A tyrosine on a strand of the polymerase beta nucleotidyltransferase domain-containing protein from unclassified Theionarchaea marked the site where a nanobody was modelled, with a neighbouring helix offering a histidine, a valine and a lysine. All structures and outcomes described here were computed, not measured.

Target sequence: MYGSLPHFLGALLCSYHENVFNTLRLMSSGVEMDIHDIVKALNPFEAVHSIMWFGSSVRGEATEDSDIDICIIEEPGYTLKLKEKLRIIRELPEKVDVSFFHDLPLNIRQEVLQEGEIIYTKGNYYVYTLIKETDFEMVKYRRMQEEYHKEVMKRVKKRLATRR

Starting nanobody: QVQLQESGGGLVQAGGSLRLSCTVSGRTLENFALGWFRQAAGKGREFVAAMNWGLDNTYHTDSVKGRFTISKDSAKNTMYLQMNSLKPEDTAVYYCAHSVVLIGRTEESYYDNWGQGTQVTVSS

Here is the predicted structure of the unmutated complex.
């Protein structure tokens, strides 16, 4: 028995700007493919739990020459091998840049989850878990970066003080 | 496969109310989009309202905003369209539609499965 996603997450994950999605067309060798077609090509794969649309195209920064960034969130406990990833990529036009969530660096995973739009999912709970885990790991990462910076600045100050 | 069954249509006087139902059966995911469309005689299907089932987001076309309310009963696998302050312009066959794409879309091509429709007639 799963509850609804948090209110702010639901608002961010659900597109209400129909014009953005309806006018987005993917051109590849004379084949036109919209977001609906992308979902239908990918959702037959067992390894696909959720599909995120992210990057410059979601932010409204894309040009006609820009790639369309799609991130596949893998089924929990499913390990995709290279051959399977290639099969998935081949279903889509060249302008669609497909990433697999667990292959991405931490900062990009957070970008996908915070700035991306969910266009298909088998369930809310796993996505919510990934958001919480990724945000927690980013907090840890930033604390380590701050500690490193403090040590660098302490050494710089010590060197300047001894010059005098 | 997903099946959709509409009910609750009928004849009503202008200013009256009706509640349409759409019952979803078959193999469904936890999250999907359900939409209401309508088709007046001699016209194409037009978007009325939609919801994302698992995320509880809703959308309404401007002409029904404030008069129609979309809701659900998860235990009955049923979406409702409460139509208040009905106008003769609301006369149409109302269709329920389903999509695995979670974005509440207004184009009918984004919906994969359709019900048979239920007639709503609003008299002057």
């Amino acid at each position: 028995m799963y509850g609804s996603l948090p209110h702010f997450l639901g608002a961010l994950l659900c597109s209400y700007h129909e014009n953005v999605f309806n006018t987005l067309r993917l051109m590849s060798s004379g084949v036109e493919m919209d977001i609906h077609d992308i979902v239908k090509a990918l959702n037959p794969f067992e390894a696909v739990h959720s599909i995120m649309w992210f990057g410059s195209s979601v932010r409204g920064e894309a040009t006609e020459d820009s790639d369309i960034d799609i991130c596949i969130i893998e089924e929990p406990g499913y390990t995709l091998k290279l051959k399977e990833k290639l099969r998935i990529i081949r279903e889509l036009p060249e302008k669609v840049d497909v990433s697999f969530f667990h292959d991405l660096p931490l900062n990009i995973r957070q970008e996908v989850l915070q700035e991306g739009e969910i266009i298909y999912t088998k369930g809310n709970y796993y996505v919510y878990t990934l958001i919480k885990e990724t945000d927690f790991e980013m907090v840890k990462y930033r604390r380590m970066q701050e500690e490193y910076h403090k040590e660098v600045m302490k050494r710089v100050k010590k060197r300047l003080a001894t010059r005098r | 496969q997903v099946q959709l069954q509409e009910s609750g249509g009928g004849l009503v006087q202008a200013g009256g109310s009706l509640r349409l139902s759409c019952t979803v059966s078959g193999r469904t995911l936890e999250n999907f989009a359900l939409g209401w469309f309508r088709q007046a005689a001699g016209k194409g299907r037009e978007f009325v309202a939609a919801m994302n089932w698992g995320l509880d987001n809703t959308y309404h076309t401007d002409s029904v905003k404030g008069r129609f309310t979309i809701s659900k009963d998860s235990a009955k696998n049923t979406m409702y369209l409460q139509m208040n302050s009905l106008k003769p312009e609301d006369t149409a066959v109302y269709y329920c539609a389903h999509s695995v794409v979670l974005i509440g879309r207004t184009e009918e091509s984004y919906y994969d499965n359709w019900g048979q429709g239920t007639q709503v007639t609003v008299s002057s």

Residues are numbered sequentially along each chain, not by an antibody scheme. At the start, the binder's CDR3 lay against that tyrosine, Tyr120, and reached the target's helix at His36, Val39 and Lys40, while CDR1 and CDR2 met the stretch from Tyr120 to Asn124. Each step edited the best design so far, called the reference, and was compared with it.

The first step was Y59R in CDR2, where the tyrosine had no steady contact with the target. It was predicted to be harmful and was dropped. The variant could not be placed reliably, so no contact explains the loss.

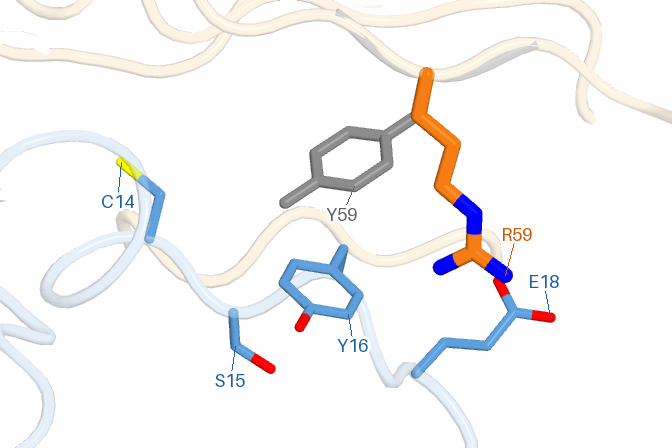
Y59R overlaid on the earlier pose near target Cys14, Tyr16 and Glu18, with the old side chain gray, the new one orange and target residues blue. Dashes in these pictures mark polar contacts in a single prediction; some don't hold up in repeat predictions, and the text doesn't count them.

Next came R105N and T106S in CDR3. Arg105 had rested on target Phe21, while Thr106 had no regular partner. The pair was predicted to be helpful and became the reference. In a shifted pose, Asn105 only grazed target Arg25, and Ser106 lay against target Leu26. Binder Leu29 and Tyr59 gained contact with target Lys122 and Leu26 respectively, and binder Asn57 hydrogen-bonded to target Asn22. The benefit may have come from this broader seating.

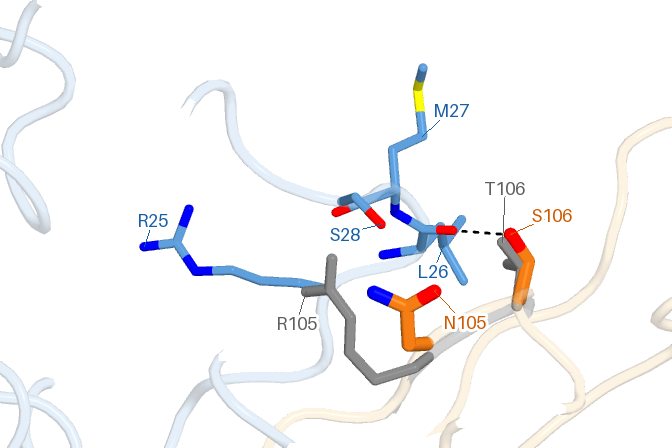
R105N and T106S near target Arg25 and Leu26, with the old binder overlaid on the new pose.

N105P then replaced the asparagine that grazed target Arg25. This edit was predicted to be helpful and was kept. The binder moved again, setting Pro105 against target Tyr16, and CDR2 traded contacts with target Phe21, Asn22 and Leu26 for ones with His7, Gly10 and Cys14. Proline restricts the backbone and may have favored a loop shape suited to this position.

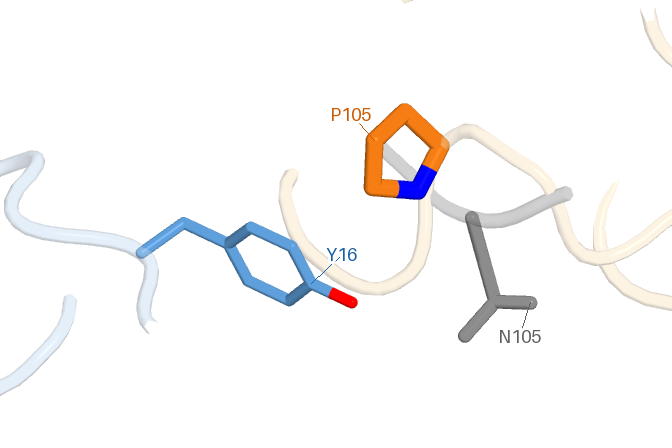
N105P beside target Tyr16, with the old binder overlaid on the new pose.

V100W changed a CDR3 valine that leaned on target Tyr120. Predicted to be helpful, it was carried forward. Trp100 met the same tyrosine, while elsewhere binder Tyr110 gained a backbone hydrogen bond to target His36 and binder Asp56 lost its bond to target His7. The broad indole probably covered the tyrosine ring better than a small branched side chain could.

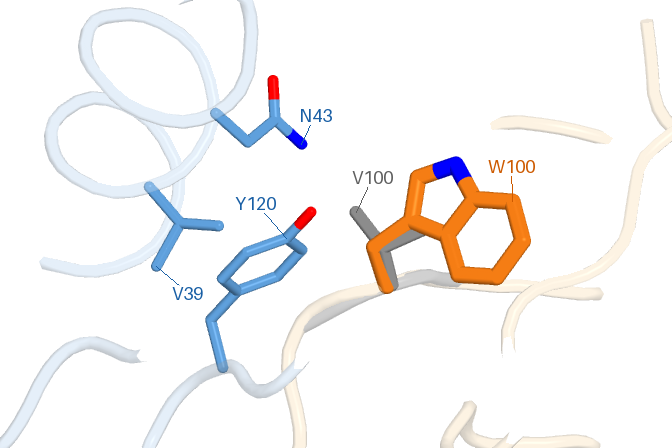
V100W with target Val39, Asn43 and Tyr120.

In CDR1, N31S shortened a residue that touched target Thr121 and hydrogen-bonded to target Asn124. The edit was predicted to be harmless but no improvement, so the reference stood. Ser31 kept the hydrogen bond and gave up the Thr121 contact. Binder Glu30 lost a bond to the Asn124 backbone, but binder Leu55 and Leu102 gained packing, and these changes may have cancelled out.

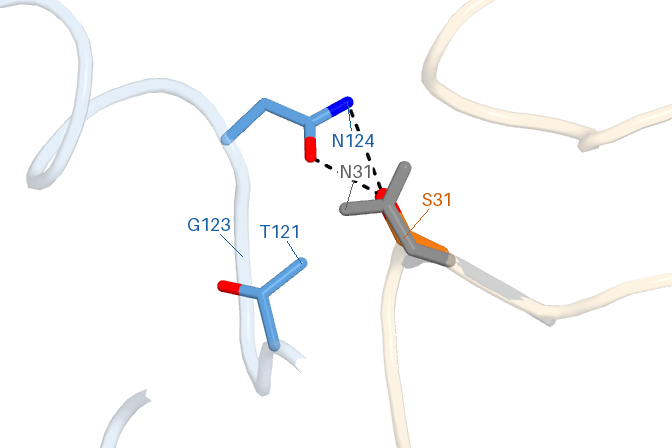
N31S with target Thr121, Gly123 and Asn124.

The following step paired L29N in CDR1 with E107R in CDR3. Leu29 had lain against target Tyr120 and Lys122, and Glu107 had touched target Phe21 and formed a salt bridge with target Arg25. Together the edits were predicted to be helpful, and both were kept. Asn29 hydrogen-bonded to Tyr120 and stayed against Lys122. Arg107 held no steady contact, and binder Tyr59 and Pro105 left target Tyr16. The new hydrogen bond may have contributed, but with so much lost, the contacts explain the gain poorly.

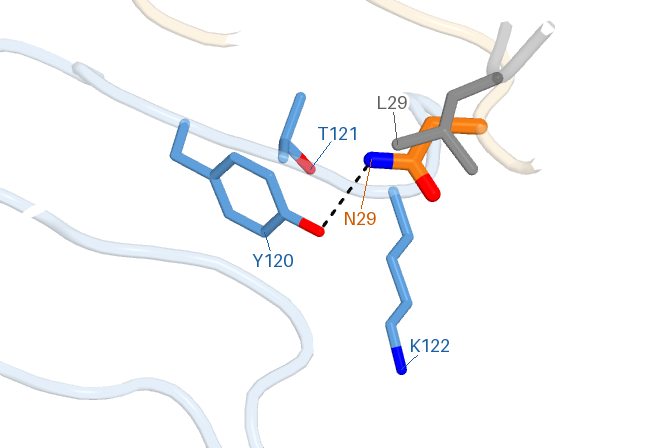
L29N with target Tyr120, Thr121 and Lys122.

N31Q in CDR1 was then tried with L55D and Y59W in CDR2. Asn31 still engaged target Thr121 and Asn124, Leu55 touched target Gly10, and Tyr59 had no lasting partner. The combination was predicted to be helpful and became the reference. As the pose shifted, Gln31 settled against Thr121 and Asn124, Asp55 just brushed Asn124, and Trp59 found no steady contact. Binder Glu30 left target Gly123. Nothing here clearly accounts for the gain or singles out one edit.

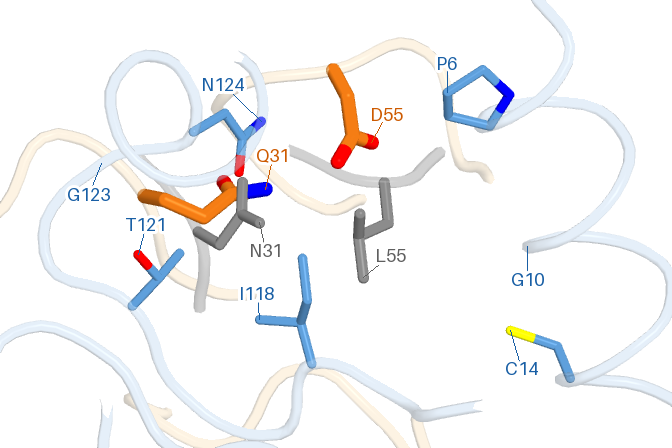
N31Q and L55D with target residues including Gly10, Thr121 and Asn124.

Another step combined N29S with V101L. Asn29 had bonded to target Tyr120 and touched Lys122, while Val101 in CDR3 sat on the target's helix at His36 and Val39. The pair was predicted to be very harmful and was discarded. Ser29 bonded to the Lys122 backbone instead of Tyr120, and Leu101 met target Ile35, His36 and Ile119 but not Val39. The longer leucine may have forced the accompanying shift in pose, though the lost tyrosine bond could also have mattered.

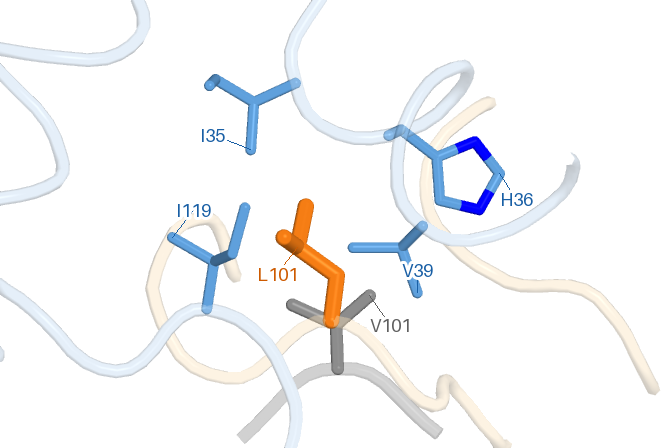
V101L with target Ile35, His36, Val39 and Ile119.

N57I, I103R and Y110F came together. Asn57 in CDR2 had no stable contact, whereas in CDR3 Ile103 nestled among target Ile35, Trp53 and Ile119, and Tyr110 rested on target His36. This set was predicted to be strongly harmful and was not kept. No dependable pose emerged. Placing a charged arginine in a hydrophobic cluster is the most plausible cause, although that edit was not tested alone.

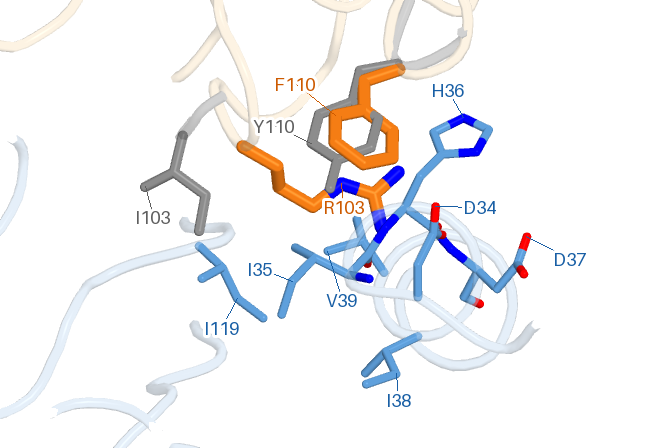
I103R and Y110F overlaid on the earlier pose near target Ile35, His36 and Ile119.

The next edits were D55G, R107M and D112S. Asp55 brushed target Asn124, and Arg107 now lay near the similarly charged target Arg25. Asp112 in CDR3 pressed against target His36 and Lys40, with a hydrogen bond to the first and a salt bridge to the second. The result was predicted to be very harmful, leaving the reference unchanged. Gly55 had no steady partner, Met107 skimmed target Ser28, and Ser112 scarcely reached His36. In the shifted pose, binder Asn29 lost its contacts, and binder Glu30 exchanged its backbone bond with target Lys122 for a bond to Tyr120. Losing the aspartate's hold on the helix probably outweighed any relief of charge repulsion.

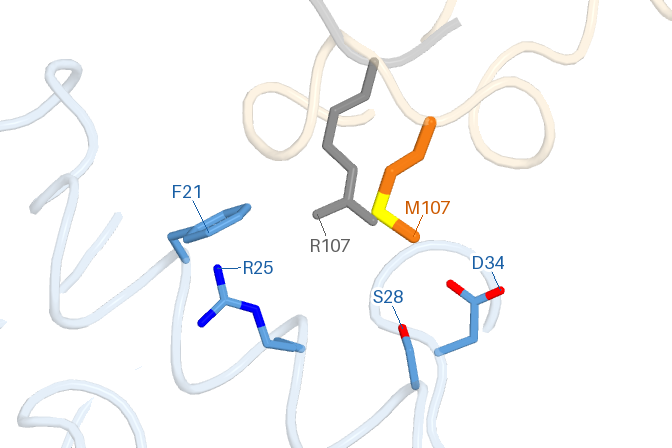
R107M with target Phe21, Arg25 and Ser28.

Q31M and Y110K altered the glutamine lying on target Thr121 and Asn124 and the tyrosine lying on target His36. They were predicted to be severely harmful and were set aside. The pose moved, yet both new residues kept the same partners, and Lys110 added a backbone hydrogen bond to His36. The contacts therefore do not explain the drop. One possibility is that a positive charge was poorly suited to a helix already carrying target Lys40.

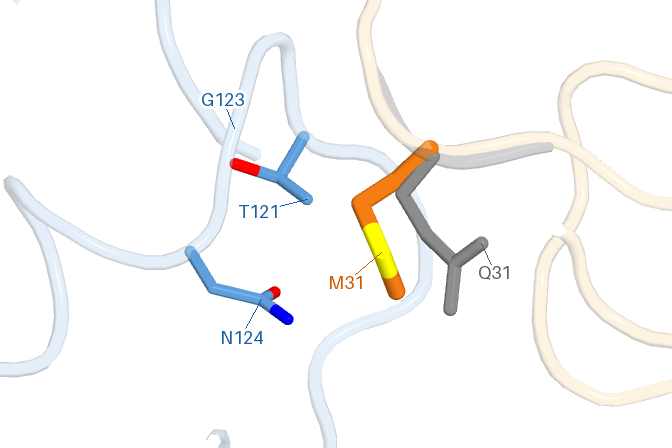
Q31M near target Thr121 and Asn124, with the old binder overlaid on the new pose.

D55E, L102M and S109N followed. Asp55 and Ser109 made only glancing contact with target Asn124 and His36 respectively, while Leu102 in CDR3 paired its backbone with target Ile119 and lay against Ile119 and Tyr120. Predicted to be very harmful, the trio was rejected. Glu55 hydrogen-bonded to target Asn124 and Tyr128, Met102 added target Ile118 to the leucine's contacts, and Asn109 made a backbone hydrogen bond to His36. The pose shifted, and binder Gln31 gained a bond to Asn124 as binder Gly54 lost one. The cause is unclear, but more contacts did not mean better predicted binding.

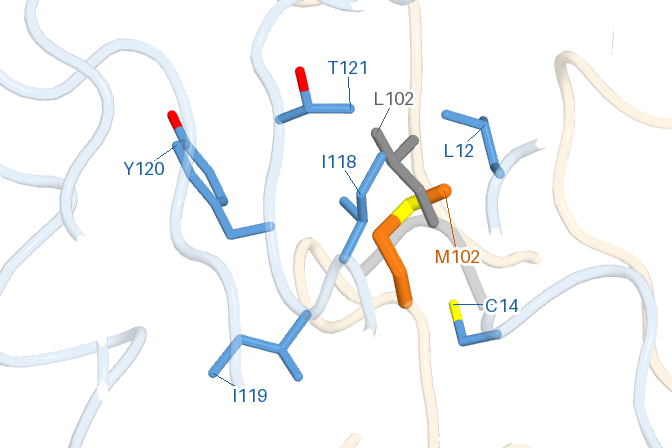
L102M with target Ile118, Ile119 and Tyr120.

D55S, on its own, replaced the aspartate at the fringe of target Asn124. It was predicted to be harmless, with no gain to carry forward. The pose moved and Ser55 made no lasting contact, suggesting that the acidic side chain contributed little.

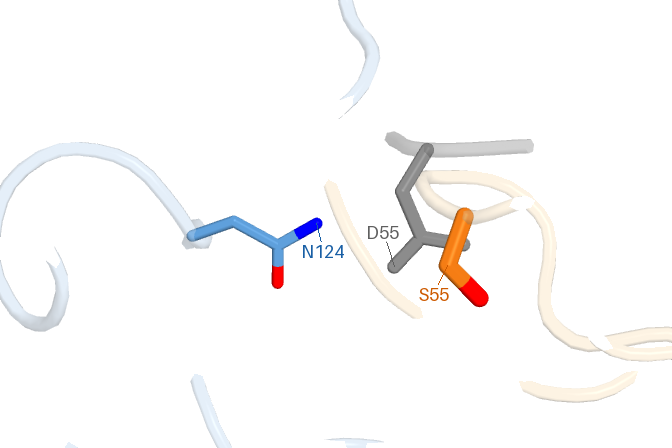
D55S beside target Asn124.

D55S was then paired with V101A, changing both that fringe aspartate and the valine on target His36 and Val39. This step was predicted to be strongly harmful, and the reference stayed. Ser55 again had no steady partner. Ala101 still touched both helix residues, but the binder shifted and its Ile103 lost target Trp53. Because D55S alone had been harmless, V101A was the likely cause, perhaps because a methyl group filled too little space.

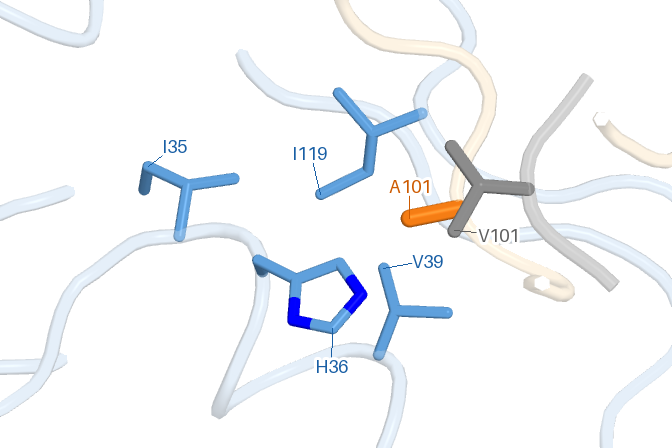
V101A with target Ile35, His36, Val39 and Ile119.

G104W put a tryptophan in place of a CDR3 glycine that only skimmed target Phe21. The edit was predicted to be harmless but no better, and was not adopted. Trp104 hydrogen-bonded to the backbone of target Cys14 and lay among target His17, Glu18, Phe21, Ile35 and Trp53. The pose shifted, however, and binder Gln31 left target Asn124. The cost of accommodating the ring may have offset its new packing.

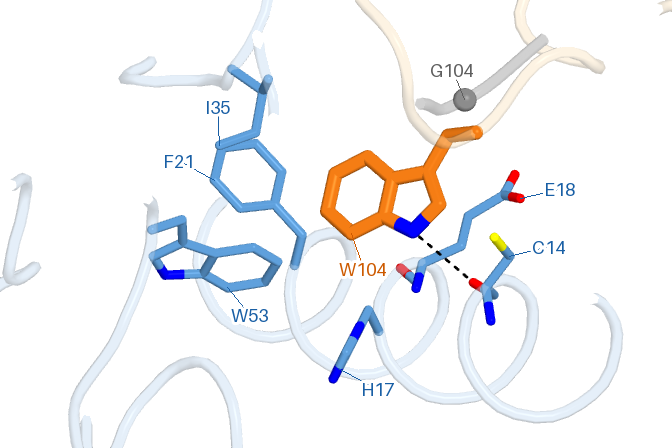
G104W with target Cys14, His17, Glu18, Phe21, Ile35 and Trp53.

V101P returned to the valine seated on target His36 and Val39. It was predicted to be very harmful and was dropped. No trustworthy pose was found. Proline lacks a backbone NH and constrains the chain, so it may have distorted CDR3 just before the backbone pairing of binder Leu102.

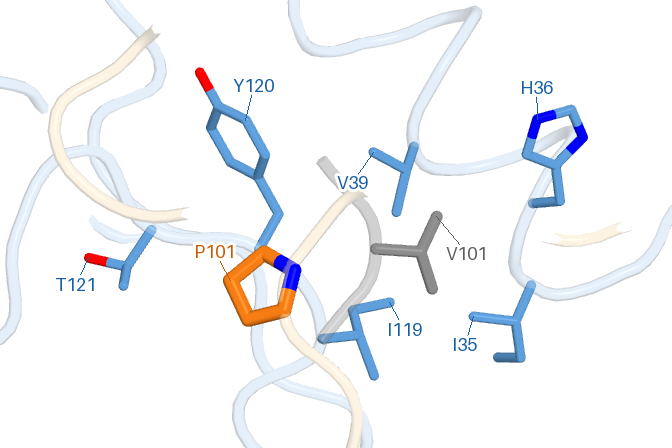
V101P overlaid on the earlier pose near target His36, Val39 and Ile119.

The best design overall was the reference established by N31Q, L55D and Y59W, which also carried L29N, V100W, R105P, T106S and E107R relative to the start. It was predicted to bind far better than the starting nanobody, and its interface was modelled with confidence.

Final nanobody: QVQLQESGGGLVQAGGSLRLSCTVSGRTNEQFALGWFRQAAGKGREFVAAMNWGDDNTWHTDSVKGRFTISKDSAKNTMYLQMNSLKPEDTAVYYCAHSWVLIGPSRESYYDNWGQGTQVTVSS

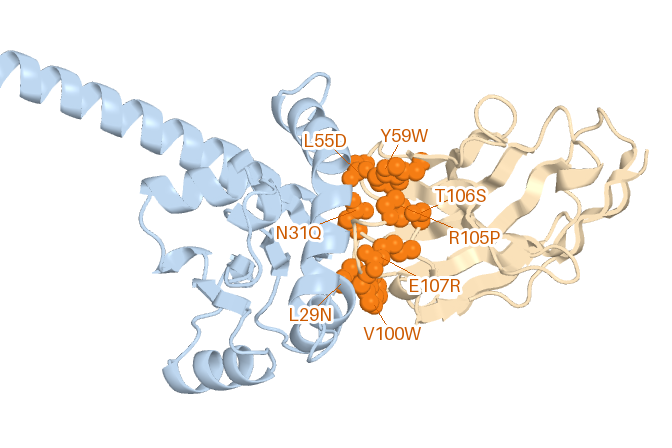
The whole final complex, with the target pale blue, the binder pale orange and side chains that differ from the start as orange spheres.

Against this target, the predictions favored a CDR3 that bridged strand and helix. That meant a large aromatic at binder position 100 on target Tyr120, a valine at 101 on target His36 and Val39, a leucine at 102 with its backbone paired to target Ile119, and a hydrophobic residue at 103 among target Ile35, Trp53 and Ile119. The best design also retained Tyr110 on target His36 and the acidic Asp112 on target His36 and Lys40. Its polar Asn29 and Gln31, with the backbones of Glu30 and Gly54, followed the target from Tyr120 to Asn124. Proline was favored at binder position 105, while serine at 55 and tryptophan at 104 were merely tolerated.

The predictions argued against shrinking, enlarging or rigidifying binder Val101, since every variant changed there fared much worse, and against arginine at 59. Less certainly, because the edits came in groups, they disfavored positive charge at 103 or 110 and removal of the acid at 112. Preserving the fit of this core appeared to matter more than adding contacts around it.